# Minibinder mutations against an AsnC family regulator

The site on this AsnC family transcriptional regulator from Thermoprotei posed a mixed chemical problem. Aromatic and aliphatic side chains lay among charged and polar ones, so a binder had to cover greasy surface without stranding groups that need water or a hydrogen-bond partner.

Target sequence: MTRSSTILDDIDLKILDQLRKYSRTSFREIASKLNKPVSTIYDRIKRLEKHGIIRGFSIDIDYRKLGYQIKALILVNAEGKDLIKVEQDIASNPNVQAVYDITGEYDIALIASFKTIEELDAFVKKLLSKPGIKHTRTSIVFRTVKETQHLPLK

Starting minibinder, 67 residues: PTARETAERVARLLEDFPEPPEVFPLGYQAVVVVTTEQVPVVRRRFPELEIAPYESRPGHWLVLIDD

In silico complex, binder last:
């Protein structure tokens, strides 16, 4: 039975689990843990990267220690005809960490971080000046309780 | 040296062979795929690097490189 390029099997999931726990885990170590040839692990990882499942390797930075002490959740209402433009403009700002097109009372939810309250204020004022922006609601984050990209692999 | 730098040195060592090596850098590691005739050349110049058979491609080997 031939596995399709979009279906991950148990070996693929175990590889992903090893790499997300310890990104420095060698191909040799993974092969040993899974009782598979090193070349099998190499082929699987190469394929996972080719298909965009592994997007890369990076470090995890505590931006609060770099001075990003202000985090805000901002909800935005925008004119329907302007929605995609507004979302793209928001997403281009380097202080914006996430932008979501959402359902319900608001159209957009975004997460942004700043070094000072004055920078947050300037960001909100610039946002409100954009054509098609009707309303914003800003909530300043007191404490981050959990923030992770990790989900169950199964 | 980084695994990527070492992989580039291995590839440069083999550049005059008819079949060029395949280089795959990934995070803190790299793999260079070489042919059987290239293995002794790599072993001579990089005796510390581990070389394993490429099970699905006969006549090919993996040069395993860690940071």
């Amino acid at each position: 039975m031939t596995r399709s390029s979009t279906i991950l099997d148990d070996i693929d999931l175990k590889i992903l689990d090893q790499l997300r726990k310890y990104s420095r885990t060698s191909f040799r170590e993974i092969a040993s843990k899974l009782n598979k040839p090193v070349s099998t692990i190499y082929d699987r990882i190469k394929r996972l990267e080719k298909h965009g499942i592994i997007r890369g390797f990076s470090i995890d930075i505590d931006y609060r220690k770099l001075g990003y002490q202000i985090k805000a959740l901002i909800l935005v209402n925008a004119e329907g005809k302007d929605l995609i433009k507004v979302e793209q403009d928001i997403a281009s700002n380097p202080n914006v960490q996430a932008v979501y097109d959402i359902t319900g009372e608001y159209d957009i939810a975004l997460i942004a971080s700043f070094k000072t309250i004055e920078e947050l204020d300037a960001f909100v004022k610039k946002l409100l000046s954009k054509p098609g922006i009707k309303h914003t609601r800003t909530s300043i984050v007191f404490r981050t309780v959990k923030e992770t990209q990790h989900l169950p692999l199964k | 040296p980084t695994a990527r730098e070492t992989a580039e040195r291995v590839a440069r060592l083999l550049e005059d062979f008819p079949e060029p090596p395949e280089v795959f850098p990934l995070g803190y590691q790299a793999v260079v795929v070489v042919t059987t005739e290239q293995v002794p050349v790599v072993r001579r110049r990089f005796p510390e690097l581990e070389i394993a058979p490429y099970e699905s491609r006969p006549g090919h080997w993996l040069v395993l490189i860690d940071d």

All structures and binding effects described here were computed rather than measured. Each mutant was made from, and compared with, the best design at that point, called the current lead.

## p.Thr6Arg

The model returned essentially unaltered binding for p.Thr6Arg, and the starting design remained the lead. Neither threonine nor arginine at this position in the binder's first helix made lasting contact with the target.

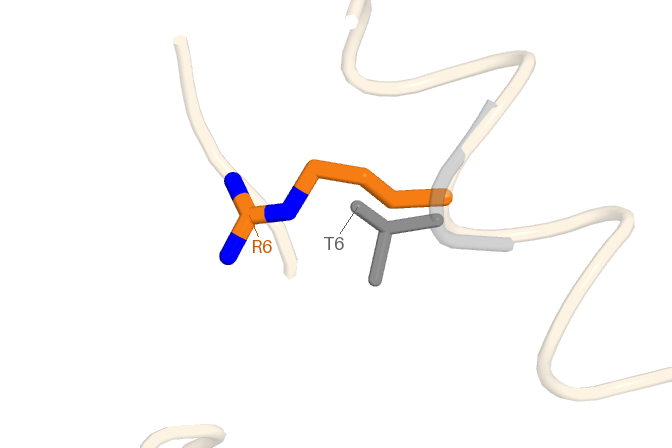
Close-up of p.Thr6Arg, with the old side chain gray and the new one orange; target residues, blue in these views, were too distant to draw. These views use one predicted model apiece and draw its polar contacts as dashes; the text goes by what most predictions agree on, which may be fewer bonds.

## p.Tyr54Trp

With p.Tyr54Trp, the predicted strength of binding shrank. The binder's loop tyrosine had rested against target Ser39, Tyr42 and Asp43, hydrogen-bonding to the aspartate. The mutant could not be placed reliably, perhaps because tryptophan is bulkier and lacks the hydroxyl.

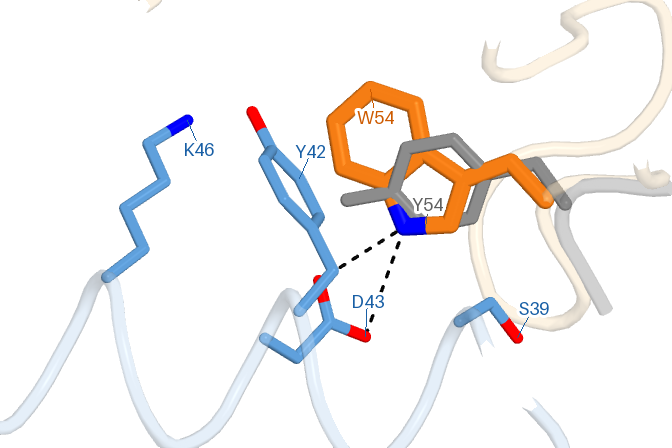
p.Tyr54Trp beside target Ser39, Tyr42, Asp43 and Lys46.

## p.Leu64Ala

Computed affinity after p.Leu64Ala was sharply reduced. Leu64, on the binder's fourth strand, had lain against target Val38. Alanine was probably too short to maintain that hydrophobic contact, and no dependable binding mode emerged.

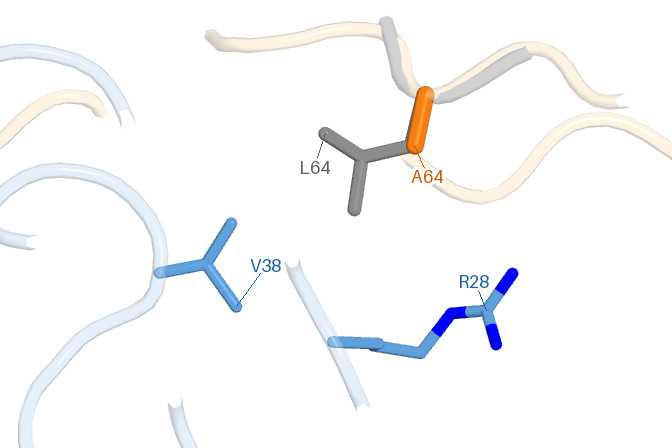
p.Leu64Ala overlaid on the lead's pose, with target Arg28 and Val38.

## p.Leu62Tyr

The p.Leu62Tyr mutant was expected to bind far less strongly. On the same binder strand, Leu62 had nestled against target Val38, Ser39 and Tyr42. The mutant's placement was uncertain, suggesting that a long, rigid ring fitted poorly there.

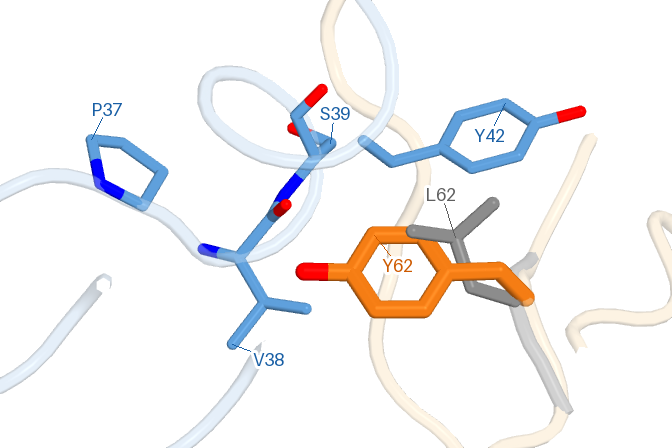
p.Leu62Tyr overlaid on the lead's pose, with target Pro37, Val38, Ser39 and Tyr42.

## p.Gln29Leu

Predicted affinity for p.Gln29Leu showed no real departure from the current lead, which was retained. Gln29, on the binder's second strand, had hydrogen-bonded to the backbone of target Thr25 and Phe27 and touched Ser26 and Phe27. A leucine side chain cannot form those bonds. The binder adopted a different pose, with Leu29 against target Thr138 and Ile140, so the tie did not show that leucine suited the original site.

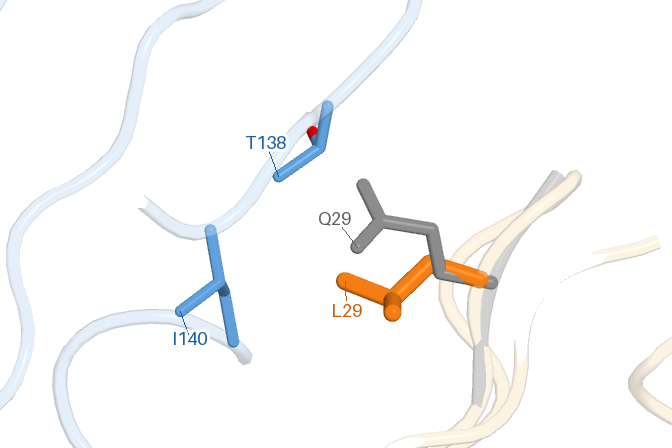
p.Gln29Leu near target Thr138 and Ile140, with the earlier binder overlaid on the new pose.

## p.Glu50Lys

The p.Glu50Lys mutant was modelled as a weaker binder than the current lead. The binder's loop glutamate had leaned on target Arg28 and formed a salt bridge with it. Reversing the charge plausibly turned attraction into repulsion, and the complex became poorly defined.

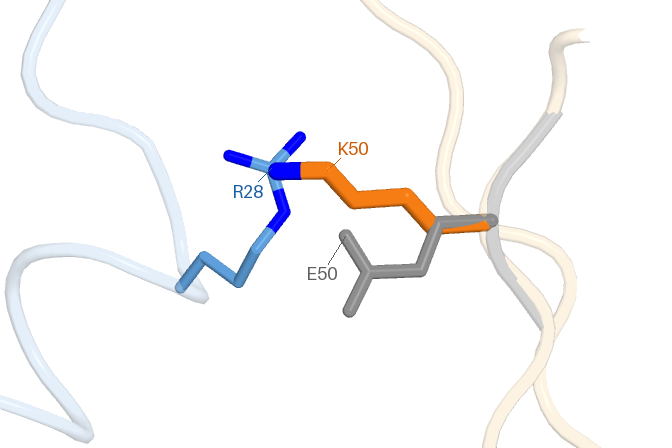
p.Glu50Lys overlaid on the lead's pose, with target Arg28.

## p.Glu50Asp

The model indicated impaired binding for p.Glu50Asp. Aspartate kept the negative charge, yet the mutant had no convincing placement. Being one methylene shorter, it may have reached target Arg28 less easily, implying that length mattered along with charge.

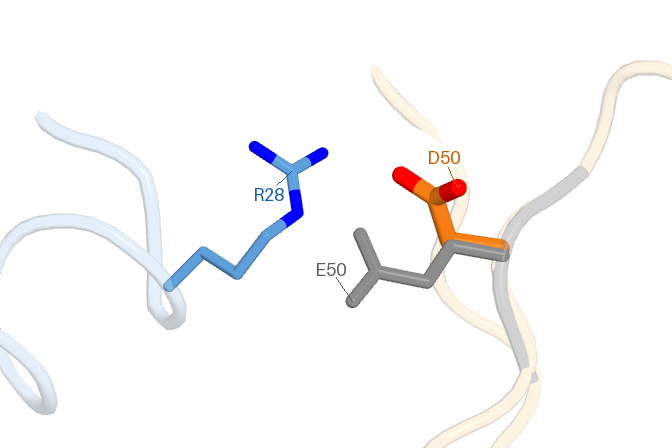
p.Glu50Asp overlaid on the lead's pose, with target Arg28.

## p.Leu62Asp

For p.Leu62Asp, computed binding strength fell. The leucine's contacts with target Val38, Ser39 and Tyr42 gave way to an uncertain arrangement. Burying a carboxylate against this largely nonpolar patch would probably cost hydration with little in return.

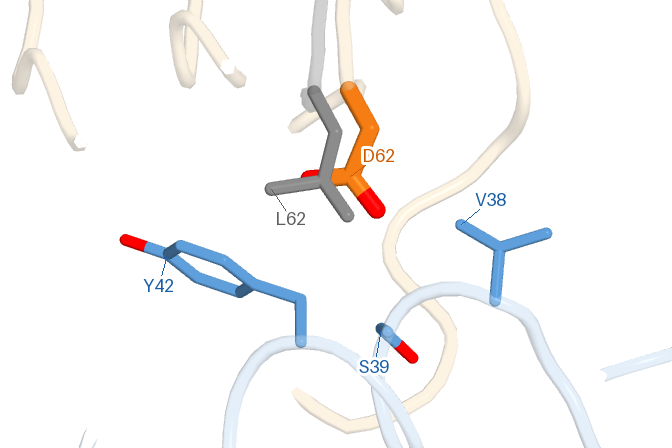
p.Leu62Asp beside target Val38, Ser39 and Tyr42.

## p.Tyr28Leu

Predicted affinity after p.Tyr28Leu was greatly reduced. Tyr28, in a binder loop, had covered target Ser23 and Arg24, whereas the mutant found no clear orientation. A flat, polar-tipped ring may have suited this polar target loop better than a branched hydrocarbon.

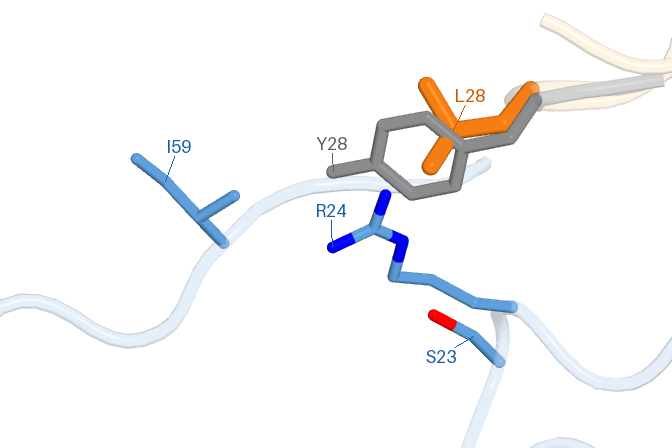
p.Tyr28Leu beside target Ser23, Arg24 and Ile59.

## p.Tyr54Ile

The p.Tyr54Ile mutant was predicted to bind much less strongly. Isoleucine offered neither the ring that had met target Ser39 and Tyr42 nor a side-chain donor for Asp43, and the pose was left in doubt. Together with the tryptophan result, this suggested a need for tyrosine's particular shape and hydroxyl.

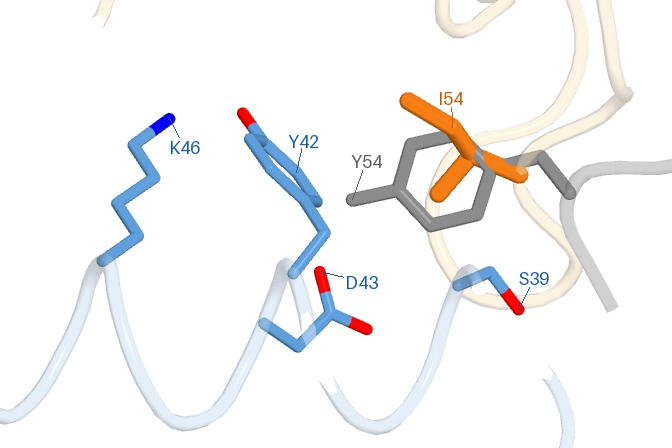
p.Tyr54Ile beside target Ser39, Tyr42, Asp43 and Lys46.

## p.Leu64His

Modelled affinity for p.Leu64His showed a steep decline from the current lead. No trustworthy complex emerged. Histidine supplied bulk that alanine had lacked, but its polar ring was presumably a poor substitute for leucine against target Val38.

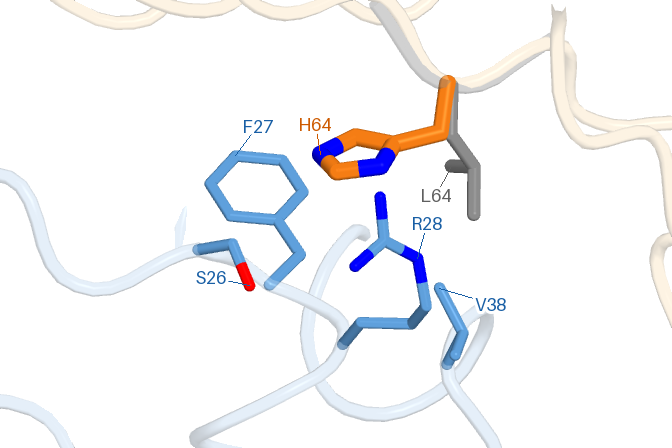
p.Leu64His overlaid on the lead's pose, with target Ser26, Phe27, Arg28 and Val38.

## p.Glu55Tyr

The p.Glu55Tyr mutant was a weaker predicted binder than the current lead. Glu55, in a binder loop, had touched target Pro37 and made a backbone hydrogen bond to Ser39. Tyrosine could in principle keep such a bond, and with the mutant's pose unresolved, the contacts did not explain the loss.

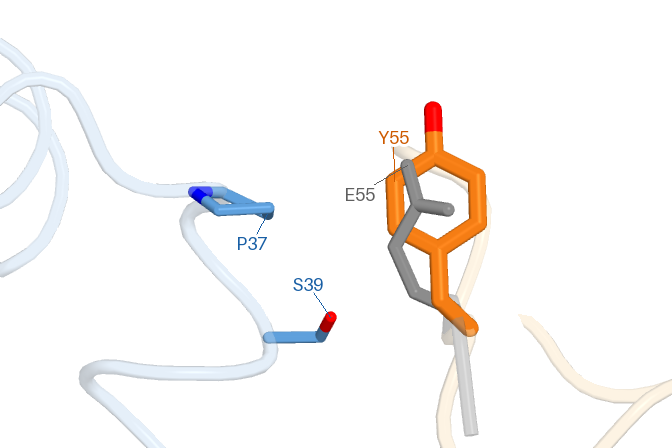
p.Glu55Tyr overlaid on the lead's pose, with target Pro37 and Ser39.

## p.Gln29Glu

The model gave severely impaired binding for p.Gln29Glu. Glutamate resembles glutamine in shape but replaces the amide's hydrogen-bond donor with a charged oxygen. That probably spoiled the pairing with the backbone of target Thr25 and Phe27 and, unlike the leucine mutant, this one found no credible alternative pose.

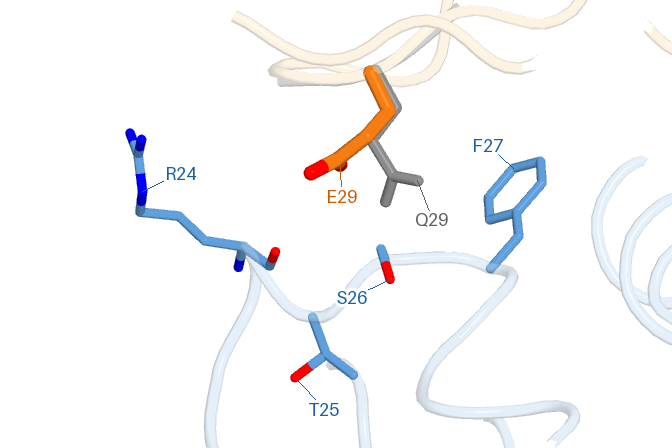
p.Gln29Glu overlaid on the lead's pose, with target Arg24, Thr25, Ser26 and Phe27.

## p.Asp66Asn

With p.Asp66Asn, the predicted strength of binding grew, and this mutant became the current lead. At this position on the binder's fourth strand, both side chains only grazed target Ser26. Elsewhere, binder Leu26 lost contact with target Phe27, and binder Glu50 lost its close packing against target Arg28. Removing a negative charge may have helped, but the contacts did not account for the gain.

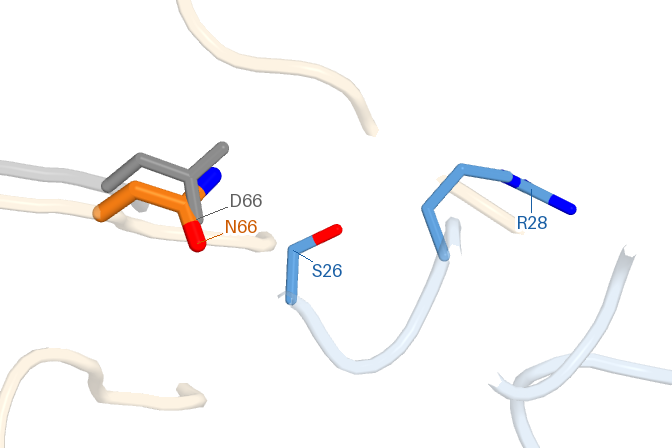
p.Asp66Asn beside target Ser26 and Arg28.

## p.Ser56Ala

Computed affinity after p.Ser56Ala was far below that of the new lead. The binder's loop serine had hydrogen-bonded to target Asp43. Without its hydroxyl, the binder could not be positioned with confidence, suggesting that this small polar contact helped anchor the loop.

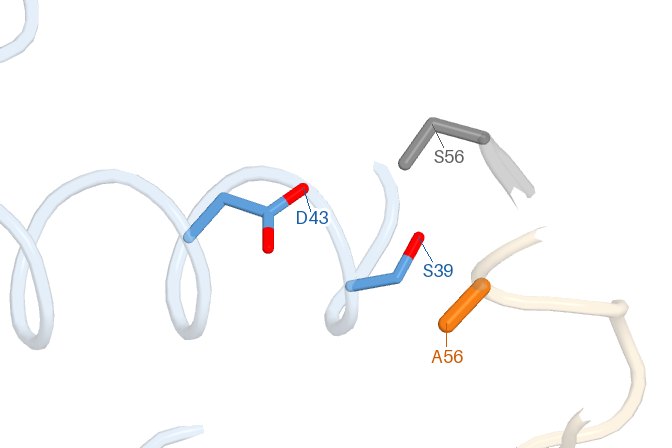
p.Ser56Ala overlaid on the lead's pose, with target Ser39 and Asp43.

## p.Asn66Lys

The p.Asn66Lys mutant was expected to bind less strongly. Asparagine had brushed target Ser26, whereas lysine met target Phe142 in a different pose. The earlier gain at this binder position therefore did not seem to reflect a simple preference for more positive charge.

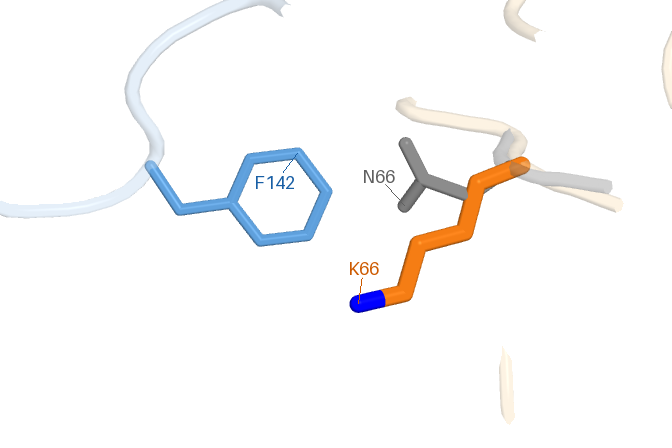
p.Asn66Lys near target Phe142, with the earlier binder overlaid on the new pose.

## p.Thr6Arg on the p.Asp66Asn background

Predicted affinity for p.Thr6Arg now showed a large decline from the current lead. Again, neither side chain on the binder helix engaged the target steadily, so the contacts offered no explanation. A mutation that had looked neutral in one background did not stay neutral in another.

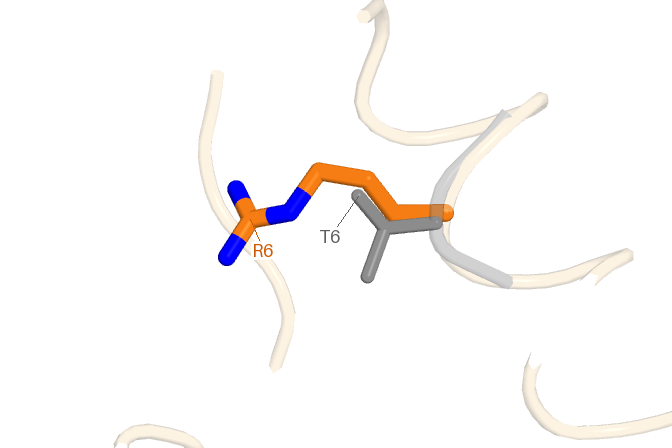
p.Thr6Arg, with no target residue near enough to draw.

## p.Tyr28Asp

The p.Tyr28Asp mutant was modelled as a much weaker binder than the current lead. In that lead, the loop tyrosine had contacted target Ser23, Arg24 and Phe57. Aspartate yielded no reliable pose, so any attraction to the arginine apparently failed to replace the ring's broad surface.

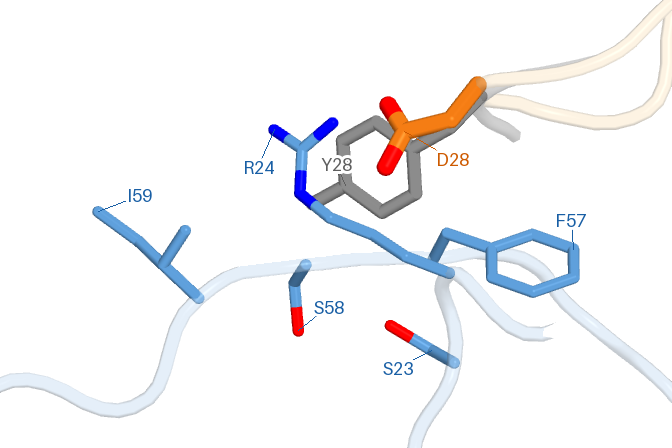
p.Tyr28Asp overlaid on the lead's pose, with target Ser23, Arg24, Phe57, Ser58 and Ile59.

## p.Leu26Phe

The model reported improved binding for p.Leu26Phe, and the mutation was kept. On the binder's first strand, leucine had touched target Glu49 and Phe57. Phenylalanine left the glutamate and lay against target Leu19, Phe27, Ile45, Ile54 and Phe57, probably filling this hydrophobic pocket more completely. Binder Phe24 also gained contact with target Phe27, while binder Tyr28 lost contact with target Ser23.

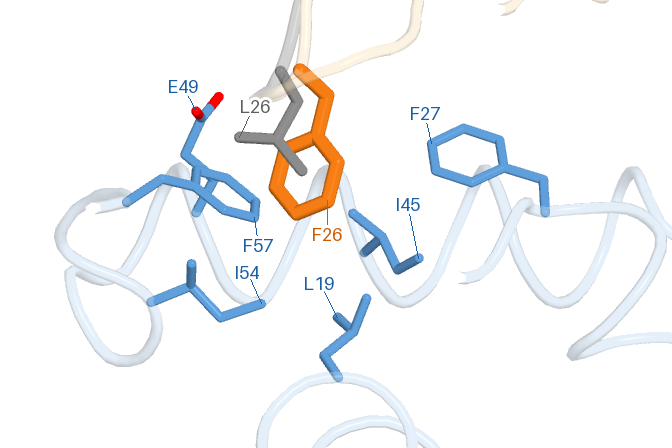
p.Leu26Phe among target Leu19, Phe27, Ile45, Glu49, Ile54 and Phe57.

## p.Asp66Asn with p.Leu26Phe

The best design overall carried p.Asp66Asn and p.Leu26Phe. Its predicted binding was far better than that of the starting design, and its interface was modelled with confidence.

Final sequence: PTARETAERVARLLEDFPEPPEVFPFGYQAVVVVTTEQVPVVRRRFPELEIAPYESRPGHWLVLIND

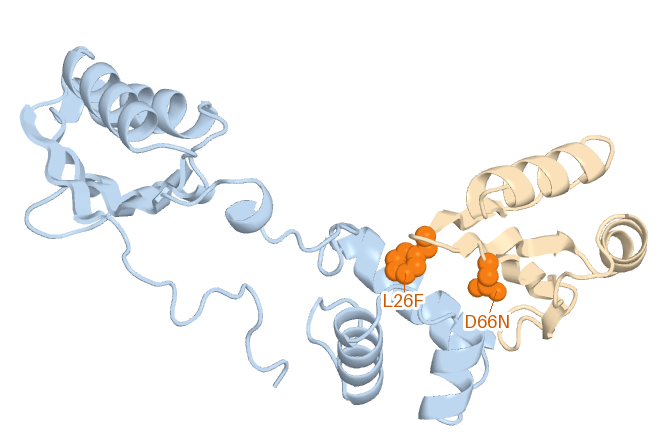
The whole final complex, with the target pale blue, the binder pale orange and the side chains introduced by p.Leu26Phe and p.Asp66Asn as orange spheres.

## What the predictions favored

The predictions favored a hydrophobic strand face on the binder. Phenylalanine suited position 26, facing the pocket around target Phe27, Ile45 and Phe57, and leucine was preferred at 62 and 64, against target Val38. Binder Phe24, Val31 and Val33 all met target Tyr42, although none was varied.

Around that face, they favored closely matched polar groups on the binder: Gln29 for the target backbone, Glu50 for target Arg28, and the hydroxyls of Tyr54 and Ser56 for target Asp43. Binder Tyr28 beside target Arg24 outperformed its replacements, as did binder Glu55 and Asn66 for less evident reasons.

The changes to avoid, on these predictions, were small, polar or oversized replacements for the binder's leucines at 62 and 64, a negative charge at 29, a shortened or reversed charge at 50, and loss of the ring at 28 or the hydroxyls at 54 and 56.